# Tuning a nanobody against an SRPBCC family protein

The target, an SRPBCC family protein from Actinomycetes: MPGQAALRPGEHPHPRSGLLRLTSGRGPLTRTPTGEGGMTGYDLIDEAVLDAPPDVVWDALLAEFRGGAQWWVPANTFAATSGSPDEVGGEVKVTVHTKGVDKGGPKLRFTSRTTAVETGRRLSVEYVEGVFRGPSDFLLEPLDGGRRTRLGMHFRGRPHGWLKVLAKVADIGAEHSKATSAAFTALNGVLAAREKEAAR

The starting nanobody: QVQLQESGGGLVQAGGSLRLSCAASGSSQDPDAMGWYRQAPGKQREFVAISLTTKTLYAGSVKGRFTISRDNAKNTVYLQMNSLEPEDTAVYYCNVDVEDKEYWGQGTQVTVSA

Co-folded model of the target and the binder:
Amino acid sequence: MPGQAALRPGEHPHPRSGLLRLTSGRGPLTRTPTGEGGMTGYDLIDEAVLDAPPDVVWDALLAEFRGGAQWWVPANTFAATSGSPDEVGGEVKVTVHTKGVDKGGPKLRFTSRTTAVETGRRLSVEYVEGVFRGPSDFLLEPLDGGRRTRLGMHFRGRPHGWLKVLAKVADIGAEHSKATSAAFTALNGVLAAREKEAAR
Amino acid sequence: QVQLQESGGGLVQAGGSLRLSCAASGSSQDPDAMGWYRQAPGKQREFVAISLTTKTLYAGSVKGRFTISRDNAKNTVYLQMNSLEPEDTAVYYCNVDVEDKEYWGQGTQVTVSA
């Protein structure tokens, strides 16, 4: 989640792709976990440009973490279990449905704890229980005068417990990026549909 | 709180068989994963076998000799160990994940004599 949405003092004011540059010219900065389940975590950046302002995207993100199941299904469901997702110390239980929410197959369960909040811009979390440890960040960069948003996820989770075993025979990182990209695409569709309904 | 009840260890001659059991109780949720790790004297704990809902995985050193199975009605995992060799001698630990919590058994000694 590197980069900045705002100019530093003394820098020229030219518009740039916000706080986090996630797409152009970047390969993974990360080491793929070894067959031993890795002592190092992933370092994956996935992003999308959404046709909605950052405050709208922010609210949709929090609603999903509170259990909305609107756009991150079928891959992920969430439950806020302590405090609020946008408060430091808030916890969210995450379930990754490897075959989809209505199917069988293994479930990856873990808990994120919020470590920093910049409302409408950055949500930082740390995985504290379950099959992942390590940090992740969500970044929202305003684009086009705030009419659109670059939403990014910087995933630095590392497998814990039995997931270390599965990681030896499955590319968990690739599956994470595939699911995250699909979710961000779905979010844009949901927001577009809501815009049409509100315009009626 | 989840409790684990392990059984089935002991002393066996090389070439013999043993069946380990581990029953999980105290949870209203089915385990997401149940499996076995082992630790030989002076060595690090190593993975043996795991049952994920519709998938099983084995360490290469035991594949073909050990079979993991699971009775979901009893929340019990079994490890059938055939063709045992002296190098299979270790303390075997049941490992269970329920929700986002991990639980370990107390360990069961398996000793394979030449």

One side of the target's site is hydrophobic: W162, V165 and L166 on a helix, with P106 on a loop. The nanobody covers it mainly with CDR2. The other side carries the target's charged K93, R109 and E129, which form salt bridges with CDR1 and CDR3.

All structures and shifts in binding here are computed, and none has been checked by measurement. Residues belong to the nanobody unless marked as the target's.

## Design 1

What does T53H do in CDR2?

Result: Predicted binding is about the same, so the starting design remains the running best. T53 hydrogen-bonds to the backbone of target G105, whereas histidine only grazes that residue. The bond seems to contribute little.

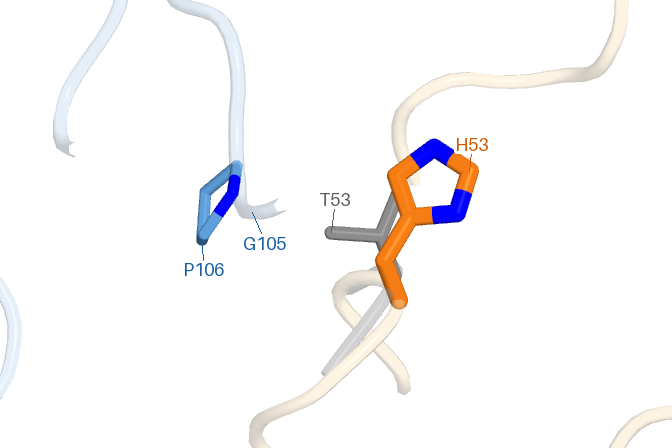
T53H beside target G105 and P106, with the old side chain gray, the new one orange and target residues blue. Here and below, any dashes link polar atoms that lie close in one sampled model; a bond that most other predictions lack is treated as absent in the text.

## Design 2

How does D32S/L52Y/E99P/D100L, spanning all three CDRs, fare?

Result: It is predicted to diminish binding sharply and is discarded. The three acids it removes form salt bridges with target R109 and K93, and tyrosine adds bulk where L52 meets target P106 and W162. The variant cannot be placed reliably, so the cause stays open.

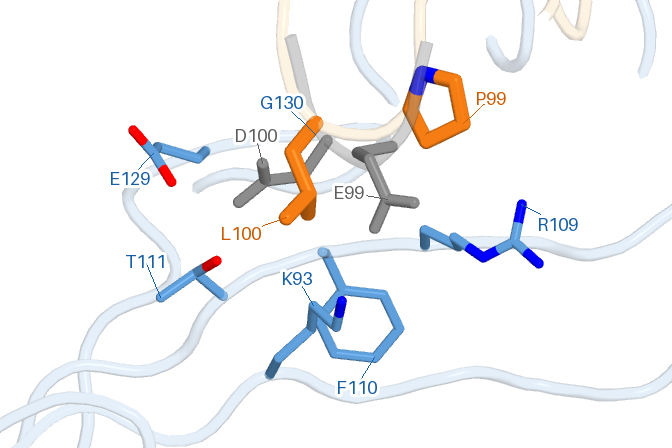
D100L/E99P near target K93, R109 and E129.

## Design 3

What follows from L52M/D97I, in CDR2 and CDR3?

Result: This design is far less likely to bind, by the model, and is dropped. Both original residues touch target W162, and D97 hydrogen-bonds to it. Isoleucine's side chain cannot form that bond, and methionine is more flexible than leucine, but without a dependable structure neither can be blamed.

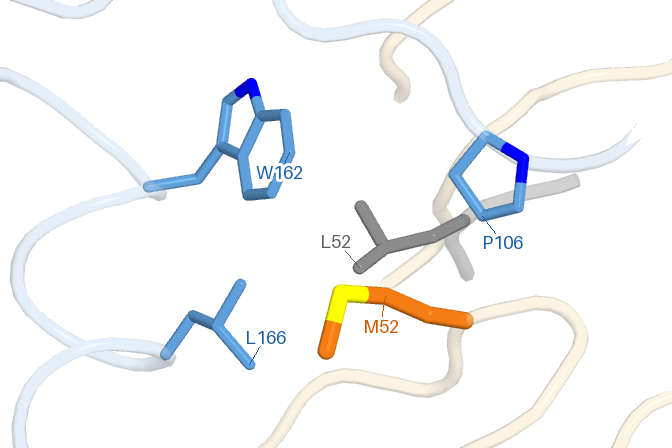
L52M beside target P106, W162 and L166.

## Design 4

How does the complex respond to D32E/L52Y/T53P/E102Y?

Result: The set is predicted to destabilize it greatly and is not kept. The nanobody sits differently: positions 32 and 52 leave their partners for target K164, while Y102 in CDR3 lies against target G37 through T40 and K168. These new contacts apparently cannot replace the original arrangement.

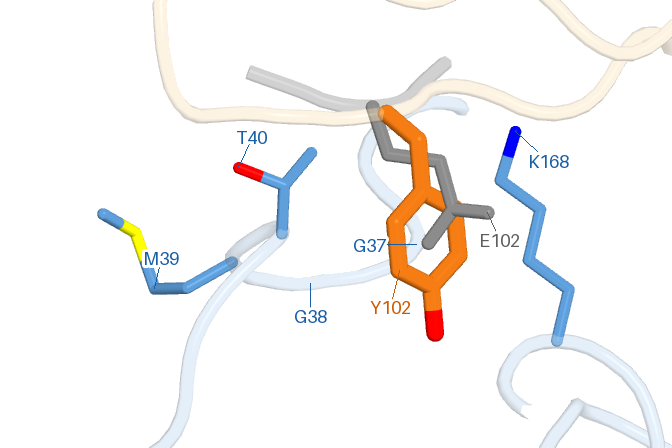
E102Y near target G37 through T40 and K168, with the old binder laid onto the new pose.

## Design 5

What about L57I/E99Q, in CDR2 and CDR3?

Result: The pair is expected to enhance affinity and becomes the running best. I57 keeps leucine's contacts with target V165 and L166, while Q99 gives up the salt bridge to target K93 and just brushes target R109. Isoleucine's branching may suit the helix, but the contacts do not explain the gain.

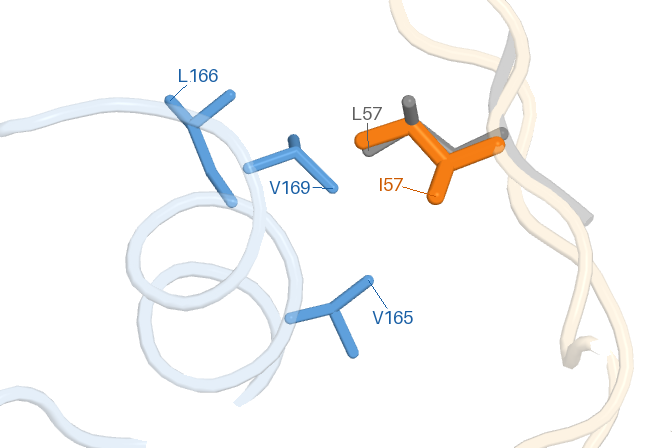
L57I against target V165, L166 and V169.

## Design 6

Where does I50Y/L52V/I57F/D100T lead?

Result: It ties with the running best in silico and is not adopted. In CDR2, Y50 and F57 reach target V165 and V169 respectively. T100 loses the salt bridge to target K93 but hydrogen-bonds to target E129, while T53 and K55 lose contacts. Gains and losses may cancel.

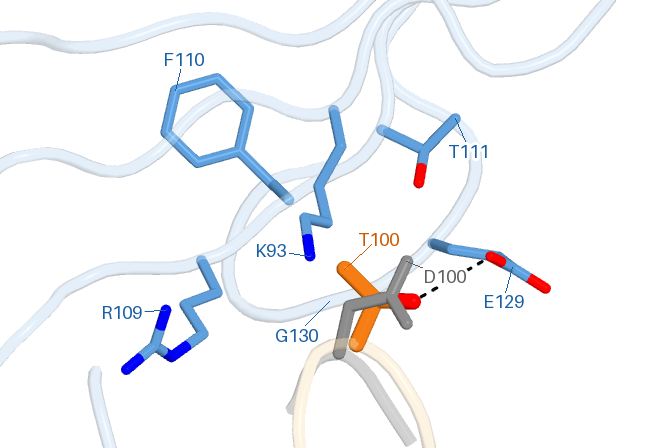
D100T among target K93, R109, E129 and G130.

## Design 7

What happens with D97R/D100S in CDR3?

Result: Expected affinity falls steeply, and the running best stands. A long, positive side chain replaces the short acid beside target W162, and serine cannot keep the salt bridge to target K93. Arginine may be hard to accommodate, though no trustworthy complex emerges to show it.

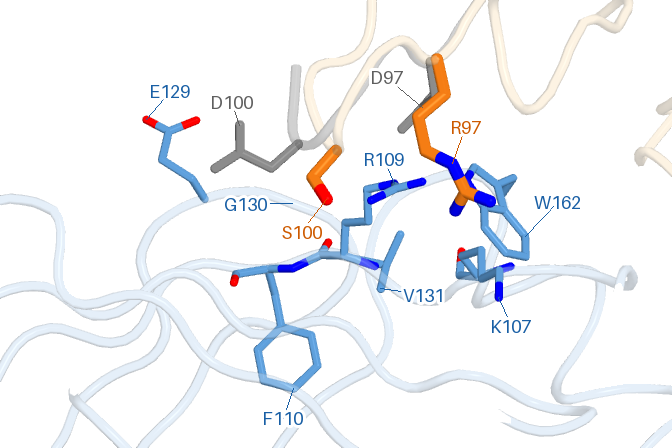
D100S/D97R laid onto the earlier pose, near target R109, E129 and W162.

## Design 8

What does L52T do on its own?

Result: It is predicted to diminish binding severely and is rejected. L52 rests against target P106 and W162, while the variant's placement is uncertain. Valine, similar in shape to threonine, is tolerated within design 6, so the likely problem is a polar hydroxyl at a hydrophobic contact.

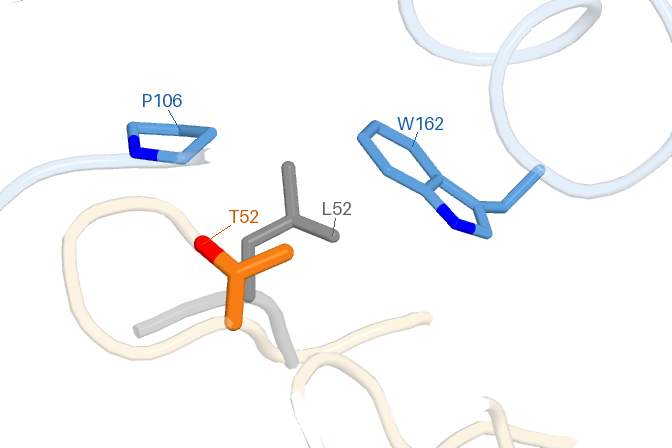
L52T laid onto the earlier pose, beside target P106 and W162.

## Design 9

How does S28T/L52P/T53G/T54D, mostly in CDR2, compare?

Result: It outperforms the running best in silico, and all four changes carry forward. P52 retains the contacts with target P106 and W162. G53 and D54 only skim the target, and T28 in CDR1 has no lasting contact. Nearby, I50 gains target V165 and K55 gains target P106. Proline followed by glycine may reshape the loop favorably, although no change is tested alone.

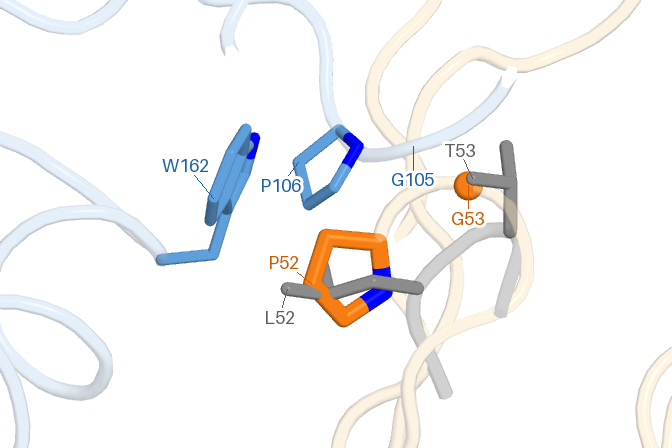
L52P/T53G beside target G105, P106 and W162.

## Design 10

What is the effect of A33V/P52K/D97G/D100Q?

Result: The model makes binding much less likely, so nothing is kept. A33, P52 and D97 all flank target W162, and D100 pairs with target K93. Lysine's charge plausibly suits that hydrophobic contact poorly, but the new arrangement is too uncertain to tell.

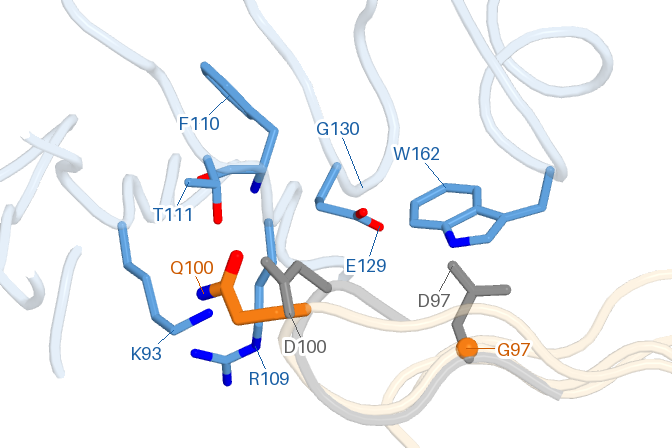
D100Q/D97G laid onto the earlier pose, near target K93, E129 and W162.

## Design 11

Does D97P/D100E in CDR3 shift anything?

Result: Expected affinity hardly moves, and the running best holds. P97 still touches target W162. E100 keeps the salt bridge to target K93 and the backbone bond to target G130. It touches more of the target but brings its charge close to target E129, which may offset that gain.

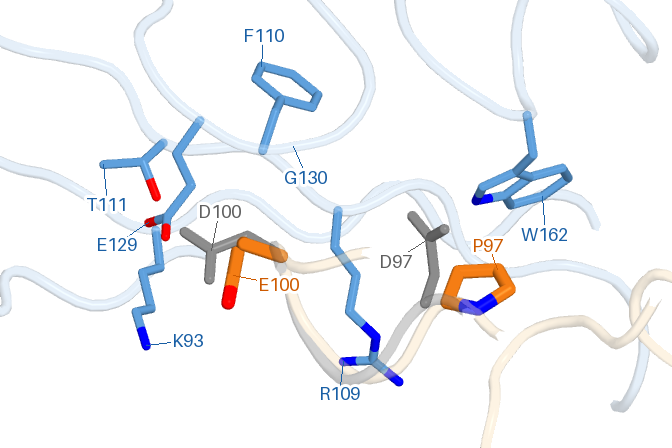
D100E/D97P near target K93, E129, G130 and W162.

## Design 12

What comes of A33P/I57V, in CDR1 and CDR2?

Result: The pair underperforms badly in silico and is set aside. Proline may distort the backbone where A33 meets target W162, and valine offers target V165 and L166 one carbon less. With no reliable model of the complex, both remain guesses.

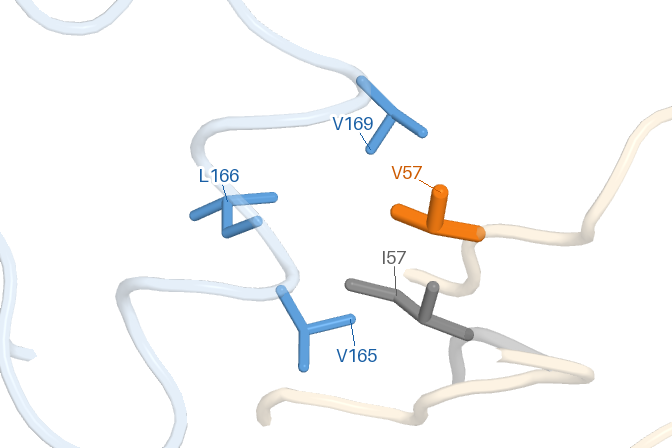
I57V against target V165, L166 and V169.

## Design 13

How does Q29Y/P52A/D97G/D100A fare?

Result: Predicted binding is roughly level, leaving the running best in place. A52 still meets target P106 and W162, G97 loses contact, and Y29 has no steady partner. A100 keeps the backbone bond to target G130. A new salt bridge from D54 to target K99 may help balance the losses.

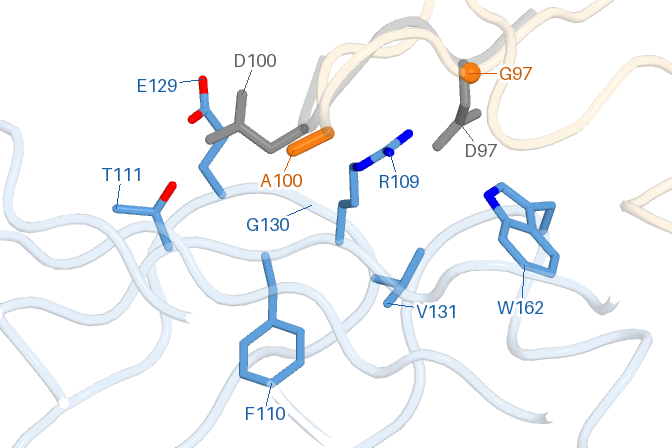
D100A/D97G near target R109, G130 and W162.

## Design 14

What does D100A do alone?

Result: It is predicted to boost binding and becomes the running best. Alanine gives up the salt bridge to target K93 and the hydrogen bond to target T111, but rests against target R109 and keeps the backbone bond to target G130. Holding an acid beside target E129, partly stripped of water, may cost more than its bonds repay.

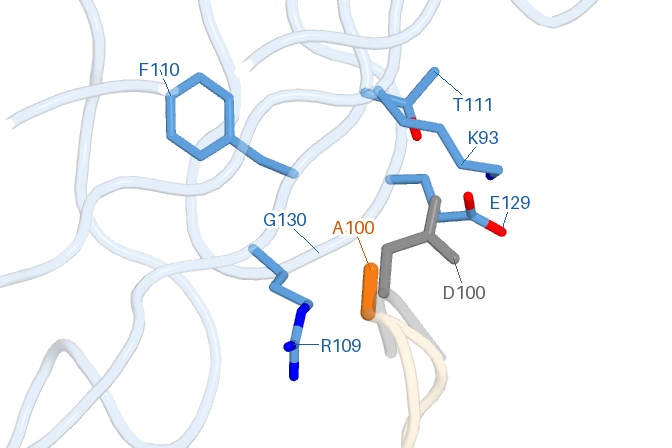
D100A among target K93, R109, T111, E129 and G130.

## Design 15

What about D32N/A100V, in CDR1 and CDR3?

Result: The modelled complex is about as stable as before, and neither change is kept. N32 replaces the salt bridge to target R109 with a hydrogen bond, while V100 extends to target F110 and E129. The extra contact may add little or simply offset the lost charge pair.

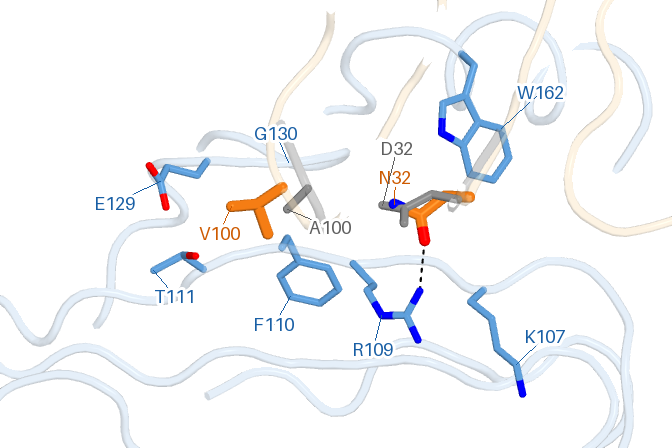
A100V/D32N near target R109, F110, E129 and W162.

## The overall best

Design 14 carries S28T/L52P/T53G/T54D/L57I/E99Q/D100A. It far outperforms the start in silico, with a confidently predicted interface.

Its sequence: QVQLQESGGGLVQAGGSLRLSCAASGSTQDPDAMGWYRQAPGKQREFVAISPGDKTIYAGSVKGRFTISRDNAKNTVYLQMNSLEPEDTAVYYCNVDVQAKEYWGQGTQVTVSA

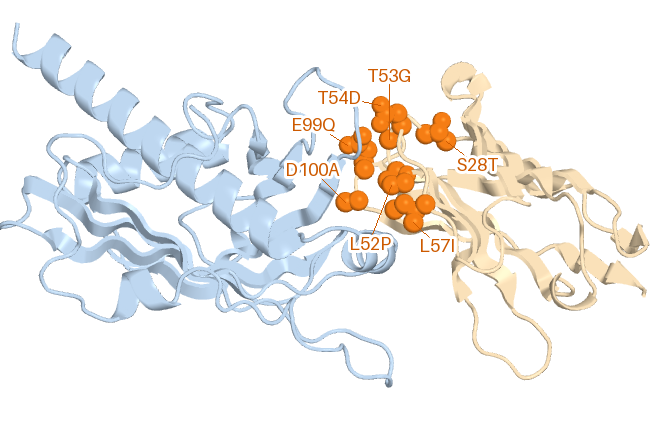
The final complex, with the target pale blue, the binder pale orange and side chains that differ from the start as orange spheres.

## What this target wants

The predictions favor a nonpolar cover for the target's helix: A33, I50 and P52 around target W162, and framework F47 with I57 against target V165. Position 52 accepts proline, leucine and, alongside other changes, valine or alanine. Position 57 suits a sizeable hydrophobic residue such as isoleucine.

On the charged side, the favored design pairs D30 and D32 with target R109, and K101 with target E129. Position 100 bonds to target G130 through its backbone, and alanine is preferred there over aspartate despite the lost salt bridge.

The clearest thing to avoid is threonine at 52. Tyrosine, methionine or lysine at 52, valine or proline at 33, and arginine or isoleucine at 97 also warrant caution, though their poor predictions all come from combined changes.